How do you grip a helical surface that mixes greasy side chains with so many charges? A binder has to cover the hydrocarbon while offering partners to the polar groups it takes out of water. That is the problem posed by our target, a rubrerythrin diiron-binding domain-containing protein from a candidate division WOR-3 bacterium. Every structure and binding outcome here is computed, and none is measured.

The target sequence: MFTQSEIINIAVAVEESGFEFYKEAEKIAPKELKEVFEFLAKEEIKHKELFEEILRGLKGQEERRINDEDYEQYVKAIGHLAVFKKNELKEKIASLNTPEKIISFAIEMEITSINYYTFLLEVEPEKNRPLLNQIIAEERKHLKTLTGILEKLQK

Our starting design, a 66-residue minibinder with two helices: DRSLRIKELLILFAEIIQELADIILDIKKKSGGKDDEKAKKIIKILREIMRGMFEIQEKLIEELNQ

Predicted starting complex, target first:
């Protein structure tokens, strides 16, 4: 069972992990990919700040609990997959020793984020839906960029 | 290229998952929060589909990374 604050904190953690991933990927990336990863890192921190604003809006309010067993299982599965501890992330990036592997993992992260934020659409107040849809749309643009890069690398 | 086609499928799944979520929200809005057993059953089915598609995405991603 989760509060709204706990659910939004998972989103903040997802964006932080994405930011850290793209920041580290930029350091080891080939020259032609550094600008892409720098841009994606900036996008992730921007999304983190948006979720933090939602979280601040909950401060001092009595929070509802999400009391639906199907939702708890779904949230646990997605949250577990989308968040890395900092030391795990550095080890993961070190194991991604080709541009193709880095891009492929980035695609995984973006898909996982989109799925989690789609869940947020259902549980968040209607007033937050336009912001969530904007974030989801931006993540889909990231996917198109990343898949386009992967296609070129595999030719 | 099989790898790229599978990635395109994963992206399509994410789009479908979002459409299913939008349908759930639409059903909830039309019921006005009232206790409607038919609506609750449909919502449960839609959530099961979404979870299954997510699980398939996870498995396909694992296979692509091997």
């Amino acid at each position: 069972m989760f509060t709204q604050s706990e659910i939004i904190n998972i989103a903040v953690a997802v964006e932080e992990s994405g930011f850290e991933f793209y920041k580290e990927a930029e350091k080891i990336a080939p020259k032609e990919l550094k600008e892409v990863f720098e841009f994606l890192a900036k996008e992730e921190i921007k999304h983190k700040e948006l979720f933090e604003e939602i979280l601040r809006g909950l401060k001092g309010q009595e929070e509802r609990r999400i009391n639906d067993e199907d939702y708890e299982q779904y949230v646990k599965a997605i949250g577990h997959l989308a968040v890395f501890k900092k030391n795990e992330l550095k080890e993961k990036i070190a194991s991604l020793n080709t541009p193709e592997k880095i891009i492929s993992f980035a695609i995984e992260m973006e898909i996982t984020s989109i799925n989690y934020y789609t869940f947020l659409l259902e549980v968040e107040p209607e007033k937050n839906r336009p912001l969530l849809n904007q974030i989801i749309a931006e993540e889909r643009k990231h996917l198109k960029t990343l898949t386009g890069i992967l296609e070129k690398l595999q030719k | 290229d099989r790898s790229l086609r599978i990635k395109e499928l994963l992206i399509l799944f994410a789009e479908i998952i979002q459409e299913l979520a939008d349908i759930i929200l639409d059903i909830k809005k039309k019921s006005g929060g009232k206790d409607d057993e038919k609506a609750k059953k449909i919502i449960k089915i839609l959530r099961e589909i979404m979870r299954g598609m997510f699980e398939i995405q996870e498995k396909l991603i694992e296979e692509l990374n091997q």

## Design 1: positions 18 and 47

We begin with aspartate in place of Gln18 and isoleucine in place of Arg47. Gln18, on the binder's first helix, hydrogen-bonds to the target's Asn133 and Arg140. Arg47, on the second, forms salt bridges with the target's Asp68 and Glu122 and hydrogen-bonds to Tyr71. Computationally, this binder compares unfavorably with the start, our running best. No reliable pose emerges, and either mutation could be responsible.

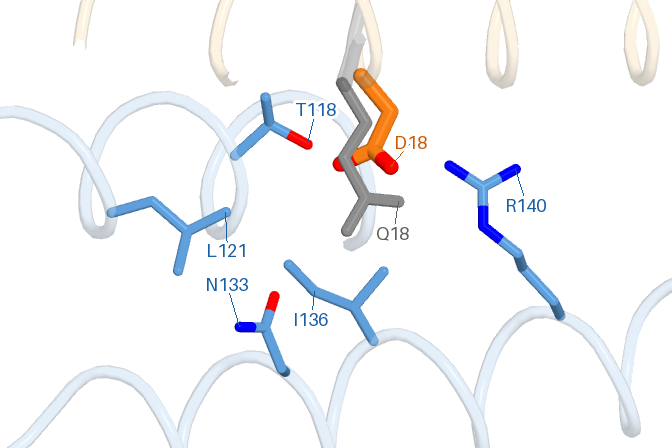
Aspartate in place of Gln18, overlaid on the earlier pose near Asn133 and Arg140, with the old side chain gray, the new one orange and target residues blue. The close-ups each come from a single predicted structure, whose polar contacts are dashed; the text counts only contacts that most of the models share.

## Design 2: position 1

Asp1, at the binder's tip, just grazes the target's Gln154. Introduce glutamate in its place and you get essentially no shift in predicted binding. The longer acid finds no lasting partner.

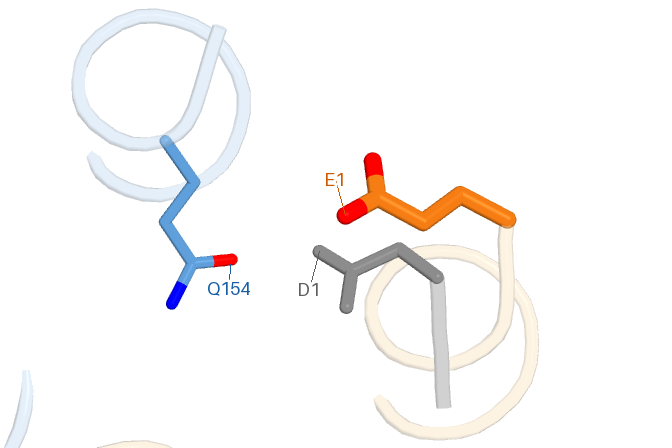
Glutamate in place of Asp1, with the target's Gln154.

## Design 3: position 1

Now take glycine in place of Asp1, removing the side chain beside Gln154. The predicted verdict is steady. The pose is uncertain, so we can only tentatively infer that this position matters little.

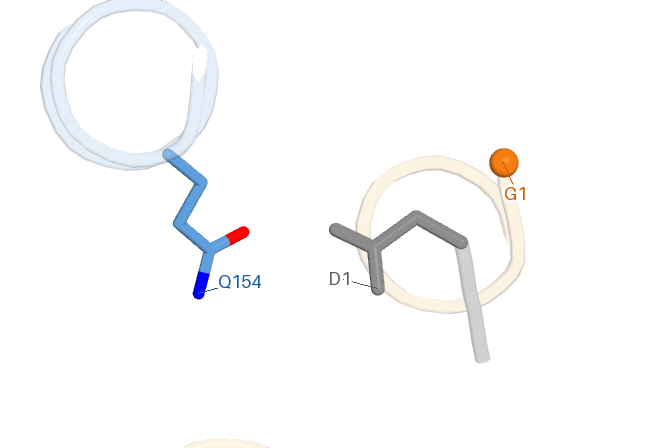
Glycine in place of Asp1, with the target's Gln154.

## Design 4: position 47

Next comes tryptophan in place of Arg47, the partner of the target's Asp68 and Glu122. Carrying it, the binder is predicted to bind worse than the running best. The model settles on no clear pose; presumably a neutral ring cannot replace a positive charge among acids.

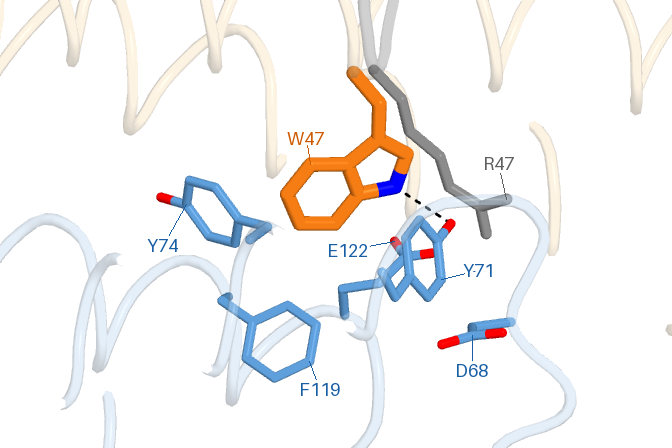
Tryptophan in place of Arg47, with the target's Asp68, Tyr71 and Glu122.

## Design 5: positions 24 and 43

Here we have valine in place of Ile24, which rests against the target's Glu122, and glycine in place of Ile43, which only brushes it. Modelled with the target, this variant seems a weaker binder. Its placement is unreliable. Both mutations remove hydrocarbon, and glycine may loosen the second helix, but we cannot separate their effects.

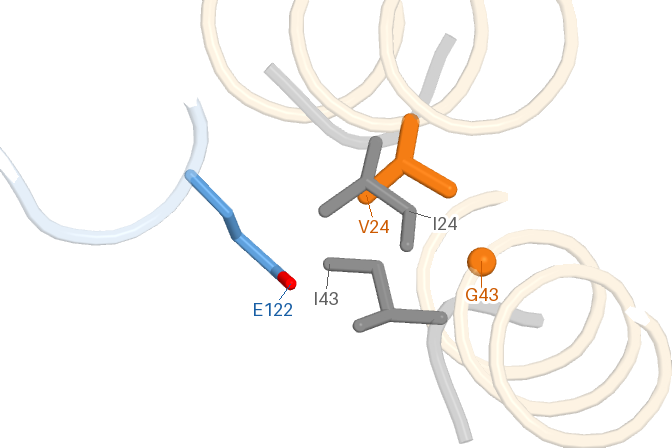
Valine in place of Ile24 and glycine in place of Ile43, with the target's Glu122.

## Design 6: positions 7 and 47

Consider phenylalanine in place of Lys7, which lies against the target's Ser104, Ile107 and Leu150, together with proline in place of the salt-bridging Arg47. Predicted binding trails that of the running best, with no dependable pose. Two positive charges are gone and proline tends to break helices, so several explanations fit.

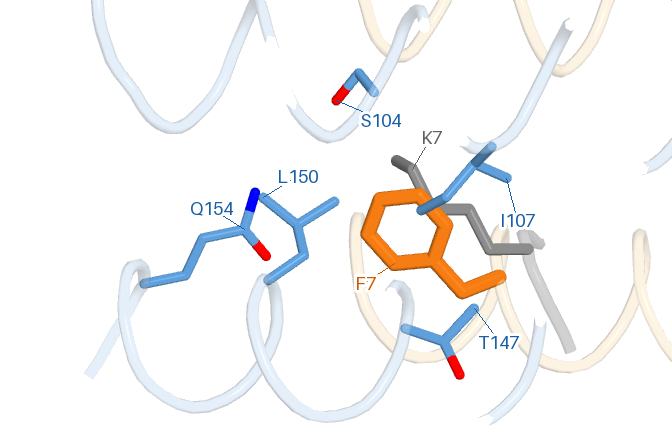
Phenylalanine in place of Lys7, with the target's Ser104, Ile107 and Leu150.

## Design 7: position 47

What about isoleucine in place of Arg47 alone, at that same contact with Asp68, Tyr71 and Glu122? Computationally, it compares unfavorably with the running best, and the pose is unresolved. This mutation is therefore costly by itself. Every replacement here is uncharged, suggesting that the target's acids want a cation.

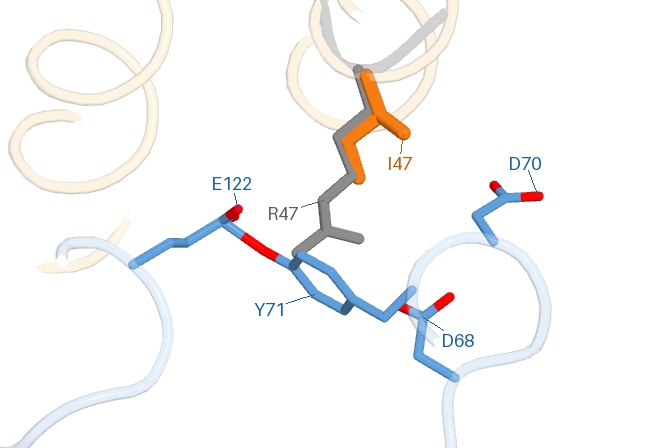
Isoleucine in place of Arg47, overlaid on the earlier pose near Asp68, Asp70, Tyr71 and Glu122.

## Design 8: positions 15 and 50

The binder's Glu15 leans on the target's Arg140, while Met50 scarcely reaches Tyr74. Introduce tryptophan in place of Glu15 and lysine in place of Met50, and you get a large improvement in predicted binding. Both carry forward in the new running best.

Trp15 lies against Arg140, and Lys50 hydrogen-bonds to Tyr74 and forms a salt bridge with Glu122. Elsewhere, the binder's Lys7 pairs with Glu108 and its Arg51 with Glu69, while Gln18 lets go of Asn133 and Ile136. An aromatic face suits arginine, and lysine suits an acidic patch, so either mutation could contribute.

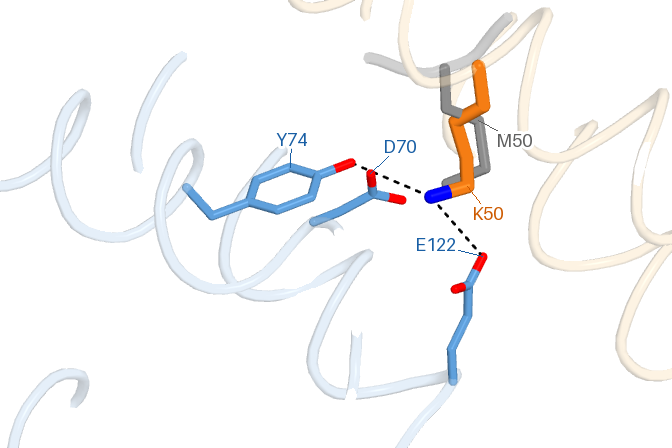
Lysine in place of Met50, with the target's Asp70, Tyr74 and Glu122.

## Design 9: positions 17 and 25

Now we try leucine in place of Ile17, which skims the target's Tyr74, Asn115 and Thr118, and lysine in place of Leu25, which nestles against Leu121, Glu122 and Arg129. The verdict is that predicted binding worsens. Leu17 remains marginal. Lys25 hydrogen-bonds to the backbone of the target's Glu124 but leaves Leu121 and Glu122. That lost packing may be the cost, though neither mutation is tested alone.

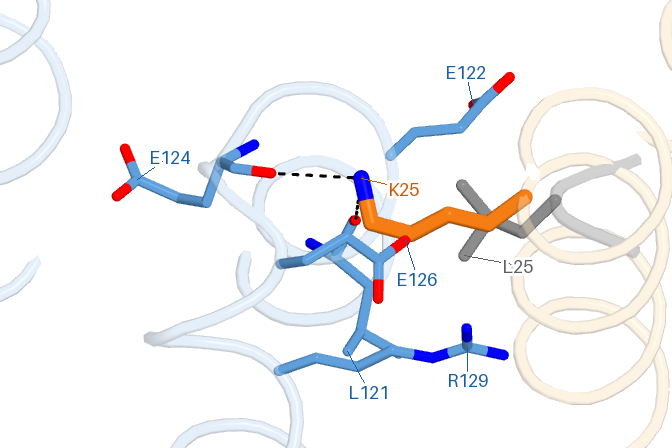
Lysine in place of Leu25, with the target's Leu121, Glu122, Glu124 and Arg129.

## Design 10: position 57

Gln57, on the binder's second helix, hydrogen-bonds to the target's Asn115. Carrying glutamate in its place, the binder is predicted to bind far worse than the running best. No trustworthy pose remains. The shape hardly changes, so the likely trouble is trading a hydrogen-bond donor for a negative charge against an already acidic target.

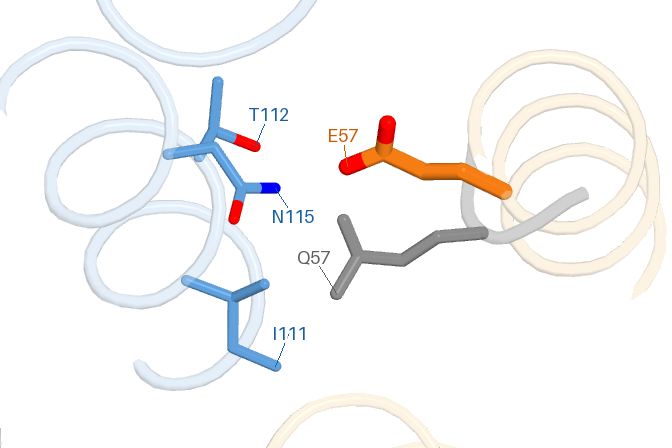
Glutamate in place of Gln57, overlaid on the earlier pose near Ile111, Thr112 and Asn115.

## Design 11: position 4

Next is phenylalanine in place of Leu4, which sits against the target's Leu150 and Glu151. The modelled variant seems a weaker binder. The ring keeps those neighbors and adds Thr147, so the contacts do not explain the result.

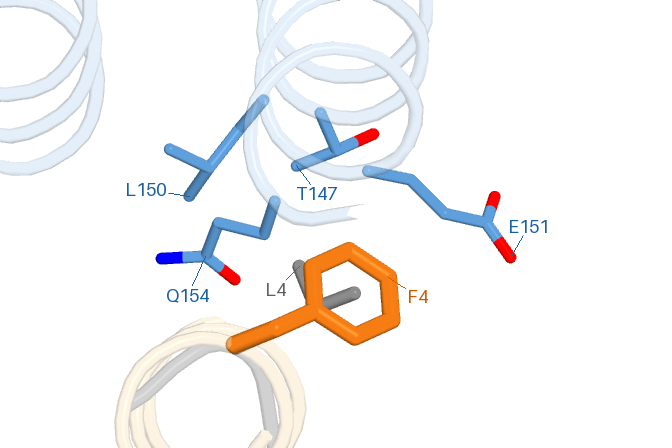
Phenylalanine in place of Leu4, with the target's Thr147, Leu150 and Glu151.

## Design 12: positions 51 and 54

We put phenylalanine in place of Arg51, which pairs with the target's Glu69 and Asp70, and leucine in place of Phe54, which covers Gln73, Tyr74, Ala77 and Asn115. Predicted binding resembles that of the running best, which stays. Phe51 meets Tyr74, and Leu54 keeps Tyr74 and Asn115. The new ring may offset the lost salt bridges, including those from the binder's Arg47 to Asp68 and Asp70.

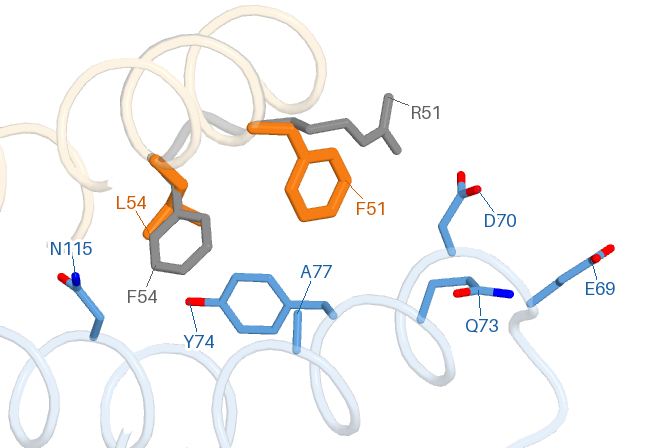
Phenylalanine in place of Arg51 and leucine in place of Phe54, with the target's Glu69, Asp70, Tyr74 and Asn115.

## Design 13: positions 15 and 54

This time, leucine in place of Phe54, beside the target's Tyr74, accompanies aspartate in place of Trp15, which lies on Arg140. Computationally, the pair compares unfavorably with the running best. Asp15 forms a salt bridge with Arg140, while Leu54 trades Gln73 and Ala77 for Ile78. Perhaps an exposed ion pair cannot repay the loss of aromatic surface at one or both positions.

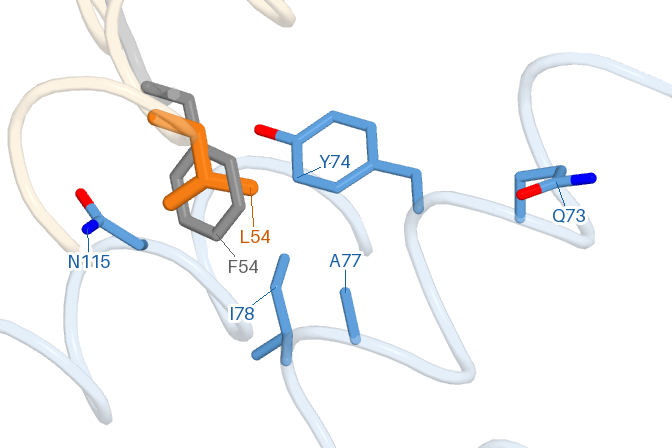
Leucine in place of Phe54, with the target's Gln73, Tyr74, Ala77, Ile78 and Asn115.

## Design 14: position 18

The binder's Gln18 now touches the target's Thr118 and hydrogen-bonds to Arg140. Introduce tyrosine in its place and you get an improvement in predicted binding, making this the running best. Tyr18 spreads across Thr118, Leu121, Ile136 and Arg140 and hydrogen-bonds to Asn133, although the backbone of the binder's Ala14 loses its bond to Arg140. A broad ring with a polar tip plausibly suits this mixed patch.

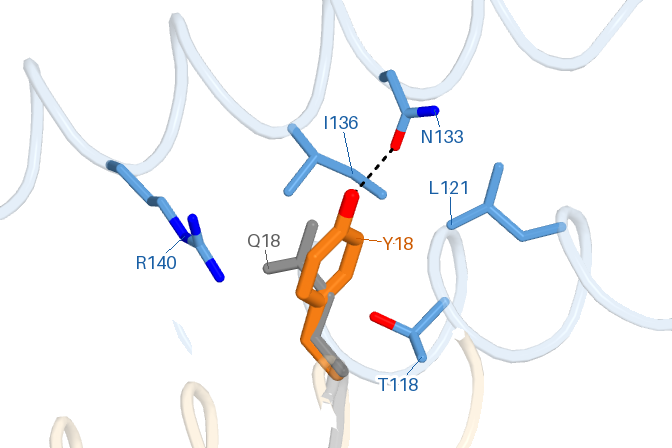
Tyrosine in place of Gln18, with the target's Thr118, Leu121, Asn133, Ile136 and Arg140.

## Design 15: positions 3 and 54

Take lysine in place of Ser3, which grazes the target's Gln154, with leucine in place of Phe54, the ring over Gln73, Tyr74, Ala77 and Asn115. The predicted verdict is worse binding. Lys3 stays peripheral, Leu54 retains only Asn115, and the binder's Tyr18 slips off Thr118 and Arg140. Reduced coverage at 54 is a reasonable suspect, but that mutation never appears alone.

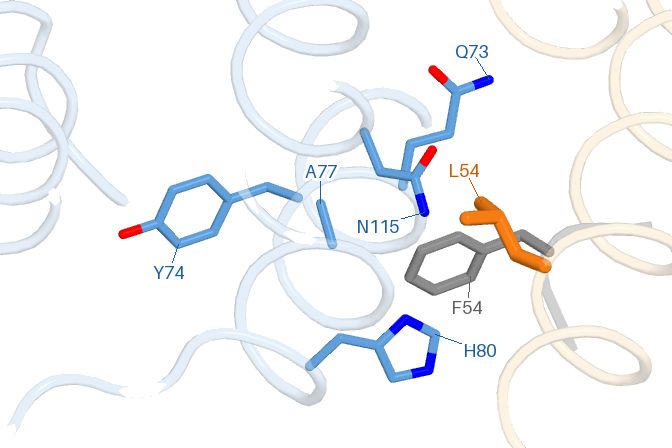
Leucine in place of Phe54, with the target's Gln73, Tyr74, Ala77 and Asn115.

## Design 16: position 7

The binder's Lys7 lies along the target's Ile107, hydrogen-bonds to Ser104 and forms a salt bridge with Glu108. Carrying leucine in its place, the binder is predicted to bind far worse than the running best. We get no convincing pose. Leucine offers hydrocarbon but no charged tip, which is probably what Ser104 and Glu108 require.

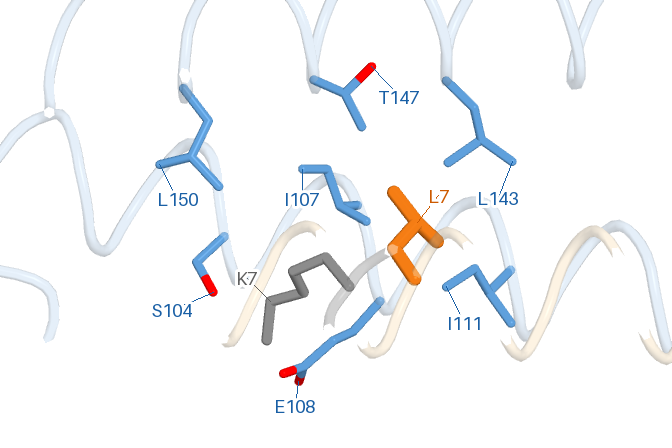
Leucine in place of Lys7, overlaid on the earlier pose near Ser104, Ile107 and Glu108.

## Design 17: positions 7 and 61

Here is alanine in place of Lys7, the partner of the target's Ser104 and Glu108, with phenylalanine in place of Ile61, which touches Leu81. In the model, this seems a far weaker binder, without a settled pose. That fits the other losses of Lys7, although the bulkier residue at 61 may contribute.

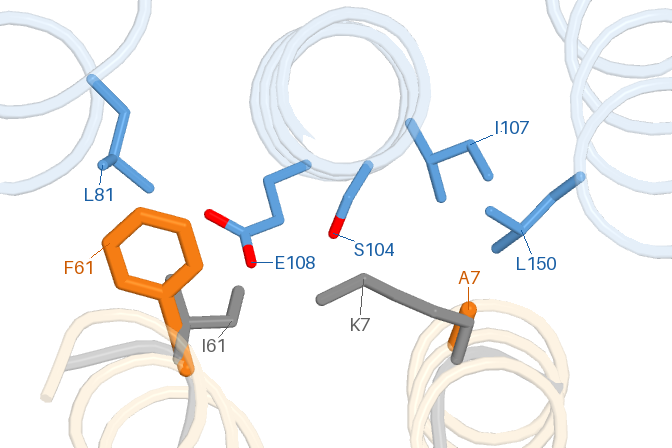
Alanine in place of Lys7 and phenylalanine in place of Ile61, overlaid on the earlier pose near Leu81, Ser104 and Glu108.

## What the target asks for

The best overall is design 14, with tryptophan in place of Glu15, tyrosine in place of Gln18 and lysine in place of Met50. Its interface is confidently modelled, and its predicted binding is far better than the start's.

Its sequence: DRSLRIKELLILFAWIIYELADIILDIKKKSGGKDDEKAKKIIKILREIKRGMFEIQEKLIEELNQ

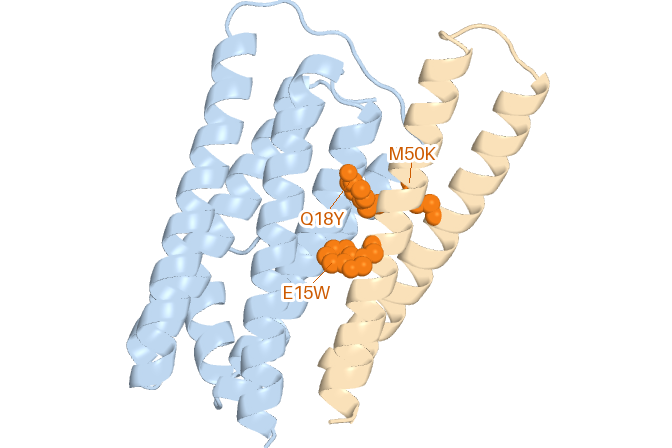
The final complex, with the target pale blue, the binder pale orange and the side chains that differ from the start as orange spheres.

So what do the predictions favor? On the binder's first helix, they favor lysine at 7 for the target's Ser104 and Glu108, and tyrosine at 18 between Ile136 and Asn133. On the second, they favor arginine at 47 among Asp68, Asp70 and Glu122, and a neutral amide at 57 for Asn115. Tryptophan at 15 against Arg140 and lysine at 50 beside the acids are supported as a pair. Leucine at 4 is preferred to phenylalanine, and, less certainly, leucine at 25 and a ring near Tyr74 are worth keeping, while position 1 appears tolerant.

The predictions argue against removing the positive charge at 7 or 47, placing an acid at 57, or assuming that an extra contact means tighter binding. They favor a binder that meets this target's acids with cations and covers its mixed patches with well-placed rings.